Target: ABM domain-containing protein

Target sequence: MIRLRGHMICTTADECAAVLAHVAEHTRLSRAEPGCLSFEVTPTDDPMMFEVMETFRSRDDFNAHQTRTRASRWFEATRNVLRDFRVEDLRN

Starting minibinder sequence: SKIVKQLIKKIKELAAKPKPKYREVVNFLQLSKILIANPEEVEEKYLKELLGYLKIMLKKAKAQPSFSEPIVENLEDFIERAKELIKEKKANQ

Modelled complex:
Amino acid sequence: MIRLRGHMICTTADECAAVLAHVAEHTRLSRAEPGCLSFEVTPTDDPMMFEVMETFRSRDDFNAHQTRTRASRWFEATRNVLRDFRVEDLRN
Amino acid sequence: SKIVKQLIKKIKELAAKPKPKYREVVNFLQLSKILIANPEEVEEKYLKELLGYLKIMLKKAKAQPSFSEPIVENLEDFIERAKELIKEKKANQ
Repeated sequence: MIRLRGHMICTTADECAAVLAHVAEHTRLSRAEPGCLSFEVTPTDDPMMFEVMETFRSRDDFNAHQTRTRASRWFEATRNVLRDFRVEDLRN
Repeated sequence: SKIVKQLIKKIKELAAKPKPKYREVVNFLQLSKILIANPEEVEEKYLKELLGYLKIMLKKAKAQPSFSEPIVENLEDFIERAKELIKEKKANQ
């Protein structure tokens, strides 16, 4: 099981708006992927920061998700948002 | 400009903290990004000050195992961008 967790860190109101405008579709598509066990992007008490938590059945499922994400409208719109993500393999 | 001076003052205050918290390093990165993304409005002297503060914060982030590798990588990237911007300012003098 692969877990990604951390923060998306916006610098401007335009960056926050881009996250908010695209996150619902990105969440829907991610949750529909084979091997996506959980996917959440949630506000924090800081309006410039979003908490990210994702889990996938396997490394292959995670890699497929990353490939789709890098080609998505979500990534295009949020490319400049700072990302502080940690990826962990929870099981051998 | 007055905005640039205020940003540099806050960046300096954050860099002066001996053991910065996660949110203080995040705020430092956010303010630094504003300057790096708008280099036309930032005089060379402020880019040099920013470069110094970036190196200070990088050392502090590396000294604290709780900070993630992406935080360190963002600081390193901003250092390289600041160096390039200073070089460009000098080439245009």

All structures and binding effects described here are computed rather than measured, and the predictions may be mistaken.

## Step 1: position 74

Changing binder asparagine 74 to isoleucine is predicted to impair binding severely. Asn74, in helix 4, only grazes Leu82 and Arg83 on a target strand, and the variant cannot be placed reliably on the target. Such marginal contacts do not explain so large an effect. The starting design remains the running best.

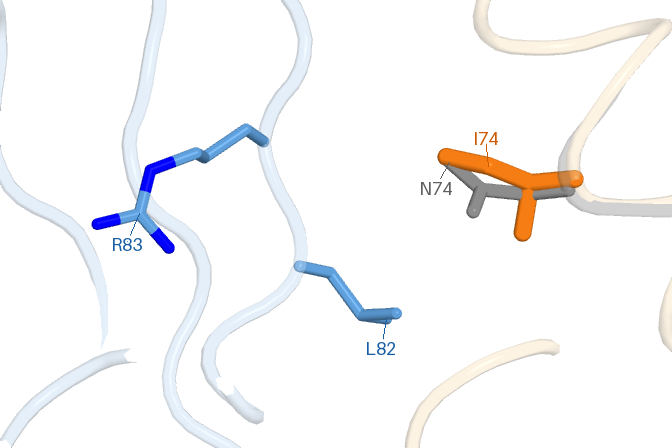
Asparagine 74 (gray) to isoleucine (orange) beside target Leu82 and Arg83 (blue), with the variant laid onto the earlier pose. Here and below, any dashes link polar atoms that lie close in one sampled model; the text counts only contacts that most of the models share.

## Step 2: position 22

The substitution of tyrosine 22 to glycine gives a much poorer predicted binder and is set aside. From helix 2, Tyr22 hydrogen-bonds to the target's strand residues His7 and Asp84; with glycine, no dependable binding arrangement emerges. Losing these bonds is a likely cause, and glycine's flexibility may also weaken the helix.

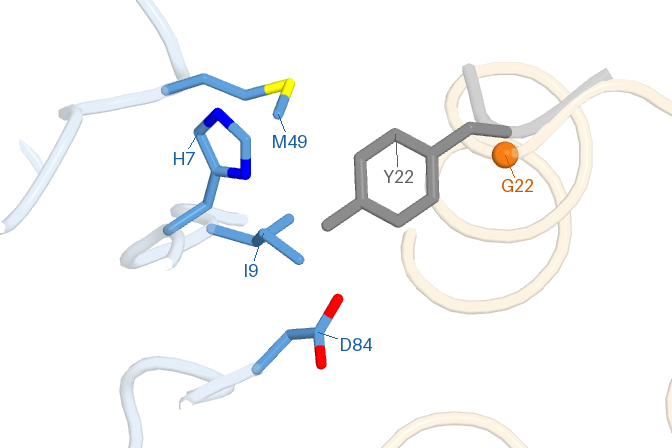
Tyrosine 22 to glycine, overlaid on the earlier pose, with target His7, Ile9, Met49 and Asp84.

## Step 3: position 30

Changing glutamine 30 to tyrosine leaves predicted binding about the same, so the starting design stays. Gln30, in helix 2, rests against target Ile9 and hydrogen-bonds to the backbone of target Cys10. Tyrosine gives up that bond and lies against target Ile9 and Leu82 in a shifted pose.

Binder Tyr22 gains a hydrogen bond to the backbone of target Phe85, binder Val26 moves from target Ile9 to Asp84, and binder Leu29 replaces Lys33 against target Leu82. Binder Arg23 loses its salt bridge to target Asp45. The gains and losses appear to cancel.

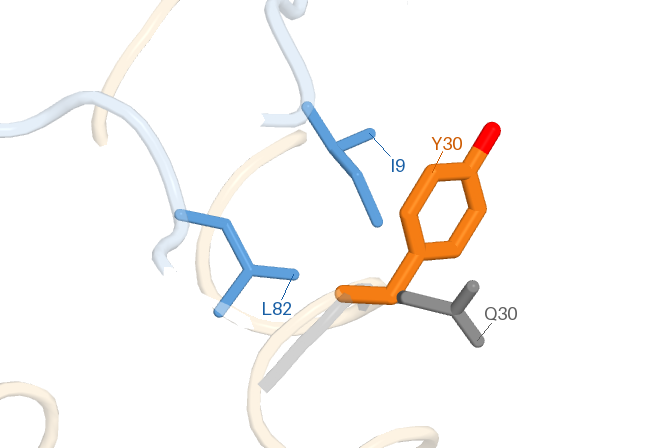
Glutamine 30 to tyrosine beside target Ile9 and Leu82, with the old binder laid onto the new pose.

## Step 4: position 37

The substitution of alanine 37 to aspartate is predicted to improve binding, and this variant becomes the running best. Ala37, in helix 2, has no lasting contact with the target, whereas aspartate hydrogen-bonds to Asn80 in a target loop. Its negative charge also comes close to that of target Glu15, but the new bond seems to outweigh any repulsion.

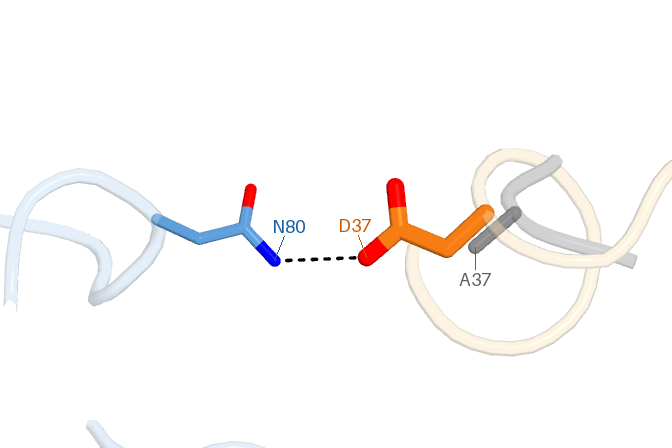
Alanine 37 to aspartate, shown with target Asn80.

## Step 5: position 37

Changing aspartate 37 to arginine yields a poorer predicted binder, and aspartate is retained. Arginine still hydrogen-bonds to target Asn80 and removes the like charge near target Glu15, while binder Arg23 gains a salt bridge to target Asp46. These favorable-looking contacts do not account for the result. One possibility is that the long, flexible arginine costs more to hold in place for the same bond.

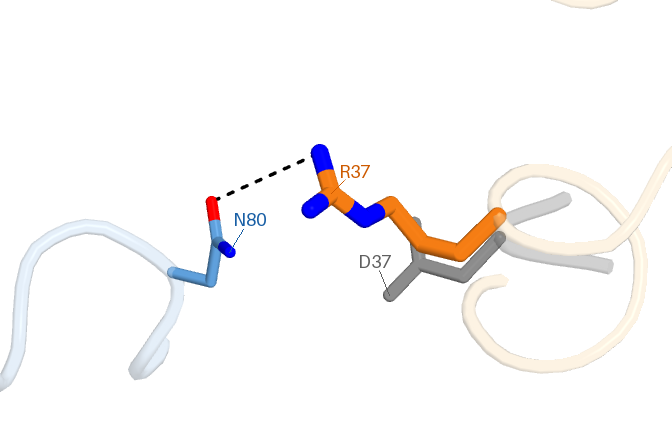
Aspartate 37 to arginine, shown with target Asn80.

## Step 6: position 78

The substitution of phenylalanine 78 to serine is predicted to impair binding greatly and is not kept. The Phe78 ring, in helix 4, lies against target Leu82, while the serine variant has no well-defined position on the target. A small polar side chain probably cannot cover this hydrophobic leucine, and losing the ring may also disturb the binder's own packing.

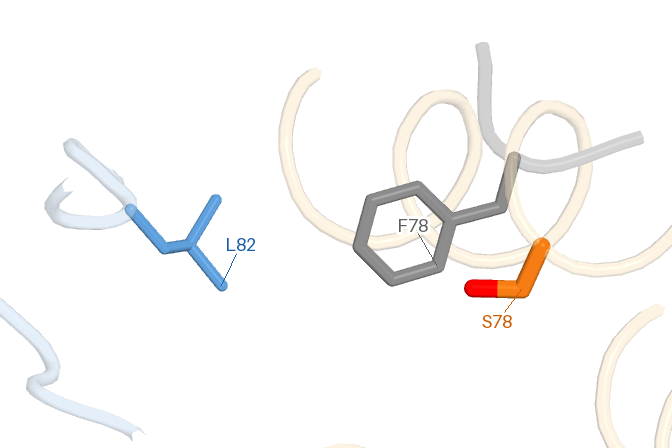
Phenylalanine 78 to serine beside target Leu82.

## Step 7: position 37

With aspartate 37 changed to asparagine, the design is a much poorer predicted binder than the running best. The neutral amide relieves the like charge near target Glu15 but holds no steady contact, so the bond to target Asn80 disappears. Binder Tyr22 also loses its packing against target Asp84, although binder Arg23 gains a salt bridge to target Asp46. The lost contacts may contribute, and similar shape alone seems insufficient to replace Asp37, which stays.

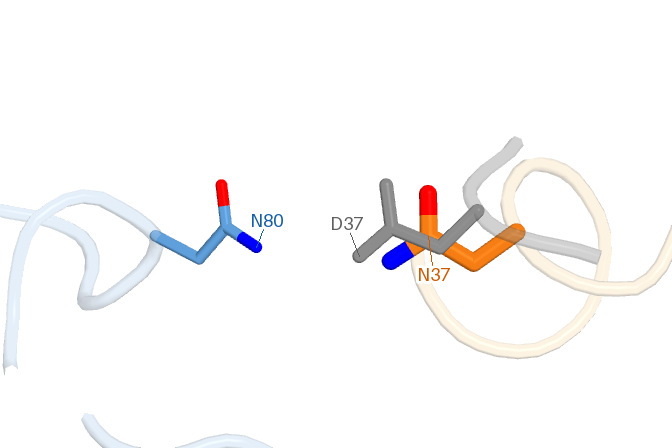
Aspartate 37 to asparagine, shown with target Asn80.

## Step 8: position 30

Changing glutamine 30 to methionine is predicted to impair binding sharply, leaving the running best as it is. No reliable complex is obtained. Methionine is about as long as glutamine and could in principle cover target Ile9, but it lacks the amide that can bond to the backbone of target Cys10. That bond may help hold helix 2 in register.

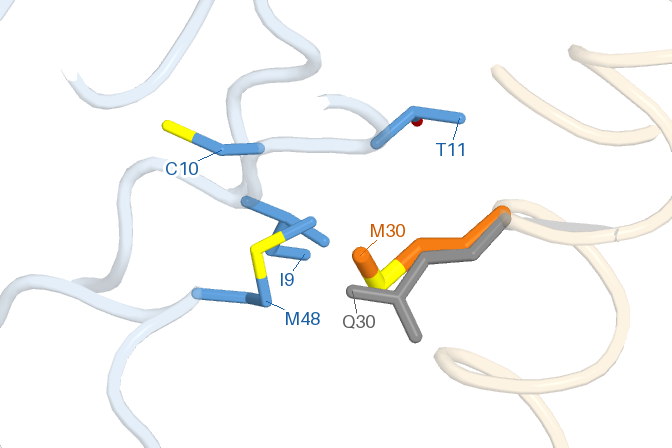
Glutamine 30 to methionine, overlaid on the earlier pose, with target Ile9, Cys10, Thr11 and Met48.

## Step 9: position 22

The substitution of tyrosine 22 to asparagine produces a far poorer predicted binder and is dropped. In the running best, Tyr22 hydrogen-bonds to target His7 and Asp84 and also presses against the latter; the variant's placement is uncertain. Taken with the glycine result, this suggests that the site needs tyrosine's reach and ring surface as well as a polar group.

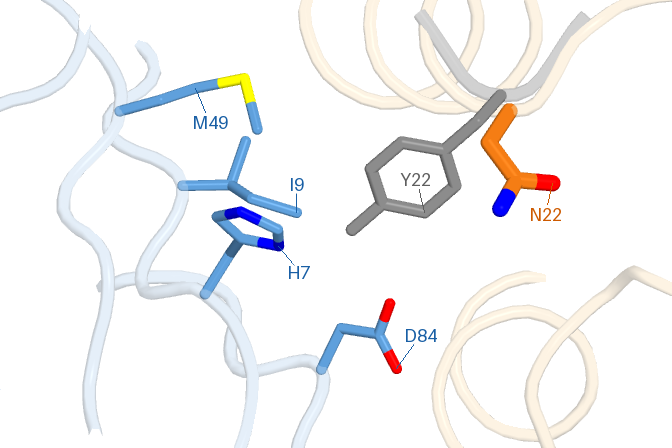
Tyrosine 22 to asparagine, overlaid on the earlier pose, with target His7, Ile9, Met49 and Asp84.

## Step 10: position 71

Changing isoleucine 71 to lysine is predicted to impair binding strongly, so isoleucine stays. Ile71, in helix 4, sits against target Asp84. Although lysine offers the opposite charge to that aspartate, the variant finds no convincing binding mode. Binder Tyr22 and Ser68 already hydrogen-bond to Asp84, so a long charged side chain may disrupt an arrangement that compact, nonpolar isoleucine supports.

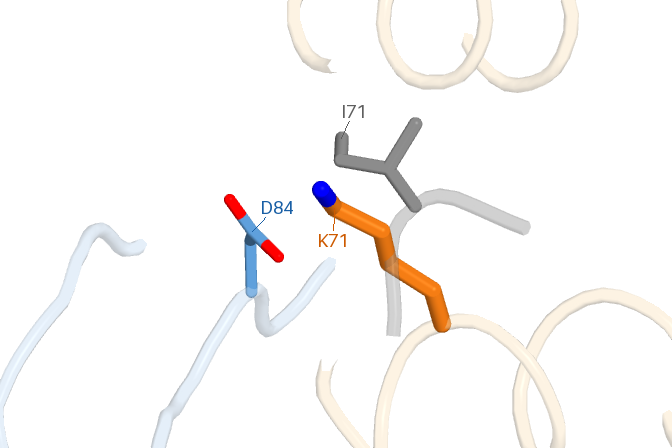
Isoleucine 71 to lysine beside target Asp84.

## Step 11: position 30

The substitution of glutamine 30 to tyrosine, now in the design carrying Asp37, gives a much poorer predicted binder and is not adopted. Glutamine's contacts with target Ile9 and the Cys10 backbone give way to no trustworthy pose. In step 3, tyrosine is tolerated alongside a shift of the binder, and that shift may be less compatible with Asp37.

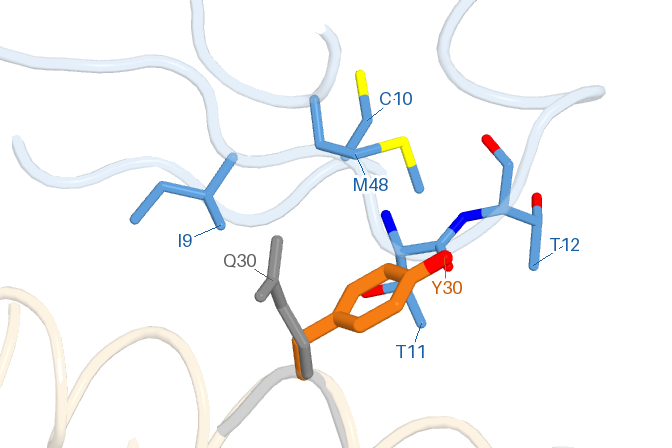
Glutamine 30 to tyrosine, overlaid on the earlier pose, with target Ile9, Cys10, Thr11, Thr12 and Met48.

## Step 12: position 29

Changing leucine 29 to tyrosine is predicted to impair binding, and leucine is kept. Leu29, in helix 2, only brushes target Leu82, whereas tyrosine lies against target Ile9, Thr11 and Leu82. Binder Tyr22, Val26 and Gln30 add packing against target His7, Met49 and Thr11, respectively. However, binder Lys33 loses its hydrogen bond to the backbone of target Asn80 and its packing against Asn80 and Leu82. The ring appears to displace interactions worth more than those it adds.

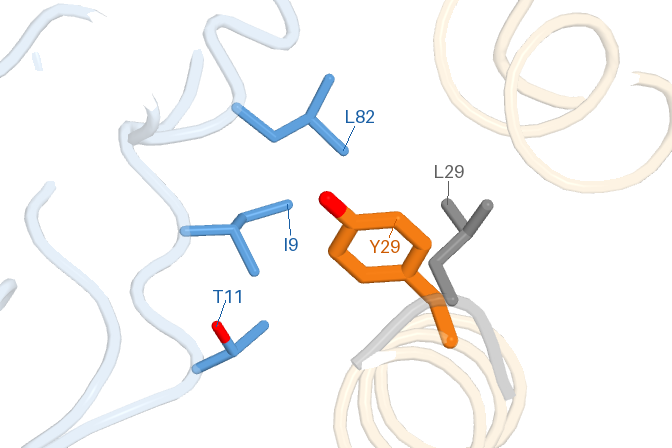
Leucine 29 to tyrosine, shown with target Ile9, Thr11 and Leu82.

## Step 13: position 23

The substitution of arginine 23 to phenylalanine makes a far poorer predicted binder and is discarded. Arg23, in helix 2, forms a salt bridge with Asp45 in a target loop and leans on target Met49. The variant cannot be positioned with confidence, plausibly because an uncharged ring offers no counter-charge to this acidic loop.

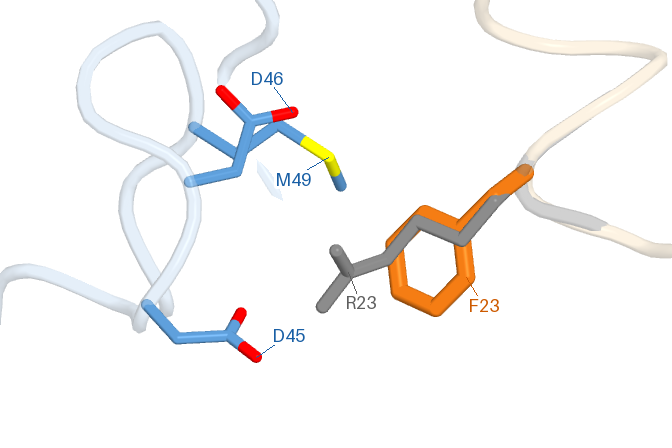
Arginine 23 to phenylalanine, overlaid on the earlier pose, with target Asp45, Asp46 and Met49.

## Step 14: position 74

Changing asparagine 74 to isoleucine, this time with Asp37 present, is predicted to improve binding greatly and gives the new running best. Here Asn74 hydrogen-bonds to the backbone of target Arg83, and isoleucine trades that bond for nonpolar contact with target Leu82. Binder Gln30 gains packing against target Thr11, while target Asn80 loses its packing with binder Lys33 and its bond to binder Asp37.

Fuller burial of Leu82 is a plausible source of the gain. The contrast with step 1 suggests that the benefit depends on Asp37, though the contacts do not show how.

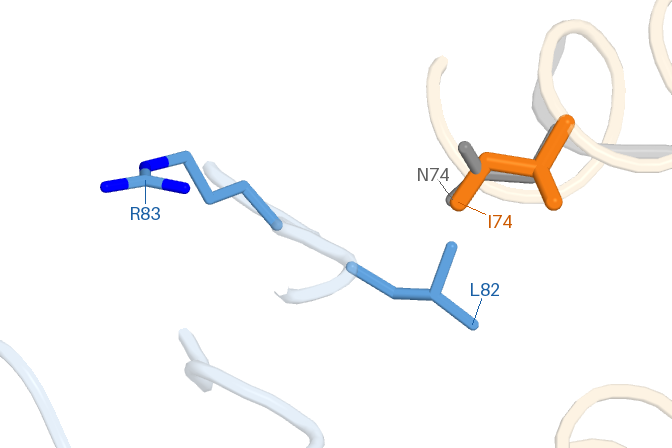
Asparagine 74 to isoleucine beside target Leu82 and Arg83.

## Step 15: position 66

With serine 66 changed to threonine, the design is a much poorer predicted binder, so serine stays. Either residue in this binder loop makes only glancing contact with target Arg86. Elsewhere, binder Tyr22 and Ile34 lose their packing against target Asp84 and Thr11, respectively, and binder Asp37 no longer lies near target Glu15. Local contacts do not explain the result, although branched threonine might reshape the loop and alter how the helices sit.

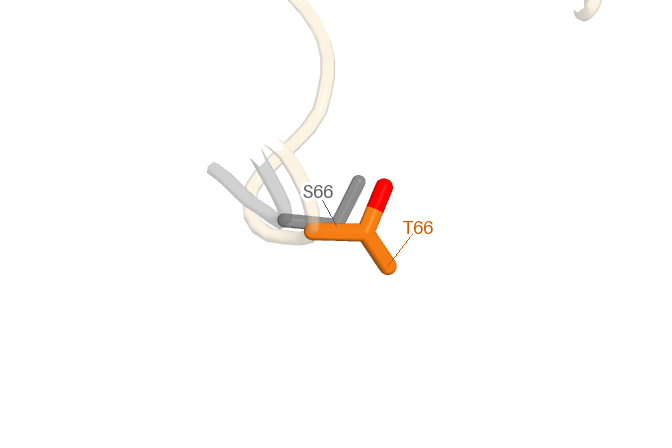
Serine 66 to threonine, with no target residue close enough to be drawn.

## Step 16: position 26

The substitution of valine 26 to tryptophan is predicted to impair binding severely and is not carried forward. Val26, in helix 2, fits against target Ile9, whereas the variant has no clear docking position. Both side chains are hydrophobic, so size is the likelier problem: the bulky indole may hold the helix away from the target's strands.

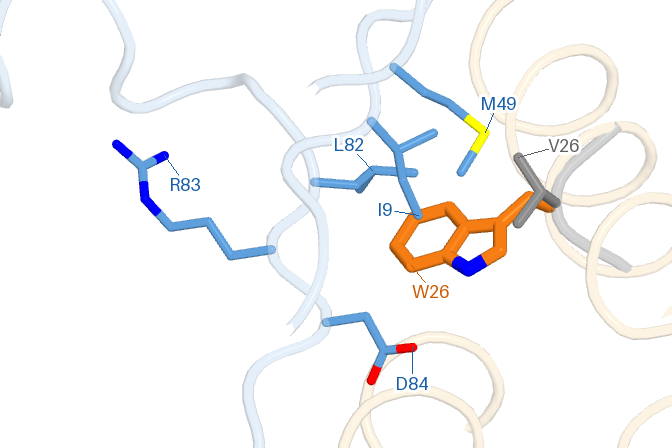
Valine 26 to tryptophan, overlaid on the earlier pose, with target Ile9, Met49, Leu82, Arg83 and Asp84.

## Step 17: position 70

Changing proline 70 to serine gives a better predicted binder, which becomes the running best. Pro70, in helix 4, only skims target Arg83, Asp84 and Phe85. Serine settles against Asp84 and hydrogen-bonds to the Phe85 backbone. Binder Lys33 regains its packing against target Asn80, while binder Gln30 loses its packing against target Thr11. The gain probably reflects serine's ability to donate a hydrogen bond to the strand, which proline cannot do.

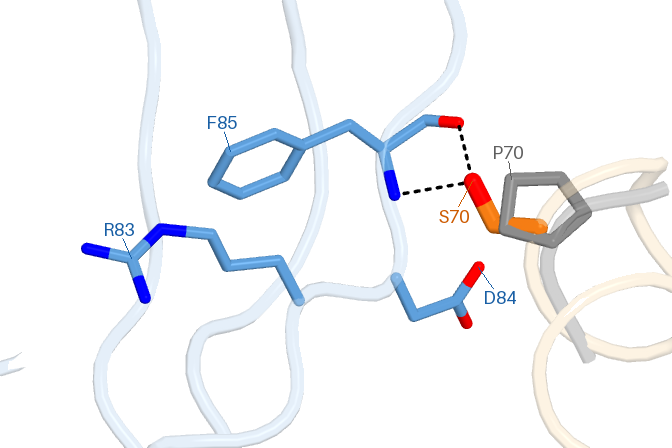
Proline 70 to serine, shown with target Arg83, Asp84 and Phe85.

## Step 18: position 23

The substitution of arginine 23 to lysine leaves predicted binding essentially unchanged, and arginine is retained. The salt bridge moves from target Asp45 to neighboring Asp46, and lysine also rests against target Met49. Together with the phenylalanine result, this suggests that positive charge matters more here than which aspartate is engaged.

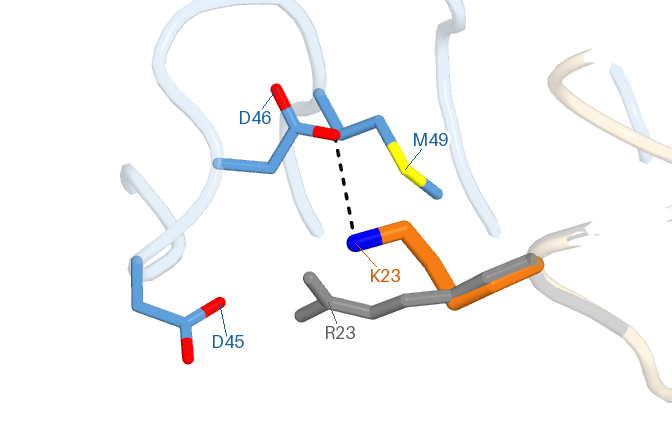
Arginine 23 to lysine, shown with target Asp45, Asp46 and Met49.

## The final design and what the predictions favor

The best design overall carries alanine 37 to aspartate, proline 70 to serine and asparagine 74 to isoleucine. It is a far better predicted binder than the starting design, and its interface is modelled with confidence.

Final sequence: SKIVKQLIKKIKELAAKPKPKYREVVNFLQLSKILIDNPEEVEEKYLKELLGYLKIMLKKAKAQPSFSESIVEILEDFIERAKELIKEKKANQ

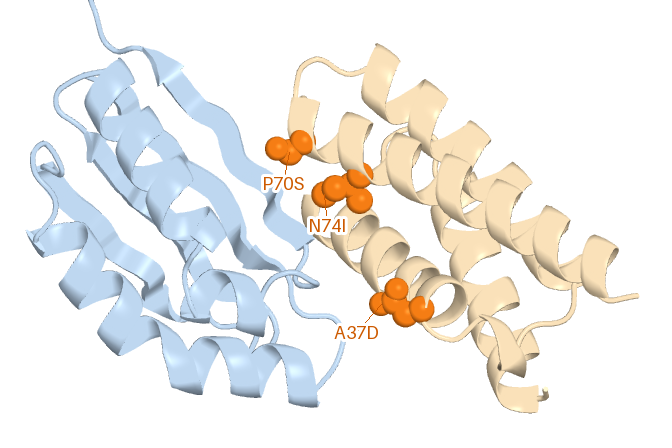
The whole final complex, with the target pale blue, the binder pale orange and the side chains that differ from the start as orange spheres.

On binder helix 2, the predictions favor tyrosine at 22 to bond with target His7 and Asp84, and a positive charge at 23 for target Asp45 or Asp46. Target Ile9 is best met by compact valine at 26 and glutamine at 30, which also bonds to the target's Cys10 backbone. Binder Lys33 pairs with target Glu15 and bonds to the backbone of target Asn80, while binder Ile34 covers target Thr11, though neither position is varied here. Aspartate is the preferred residue tried at 37, and its bond to Asn80 is present in the final model.

On helix 4 and the preceding loop, the predictions favor hydrophobic Ile74 and Phe78 against target Leu82, with Ile74 helping only in the design carrying Asp37. Binder Ile71, Ser68 and Ser70 surround target Asp84, and Ser70 also bonds to the target's Phe85 backbone. Serine is preferred at 66, where the binder's backbone bonds to target Arg86.

The predictions disfavor shrinking the aromatic residues at 22 and 78, placing large rings at 23, 26 or 29, and introducing lysine at 71 or methionine or tyrosine at 30. Even conservative substitutions at 37 and 66 are costly in the models, and the results at 30 and 74 show that a substitution's predicted effect can depend on the rest of the binder.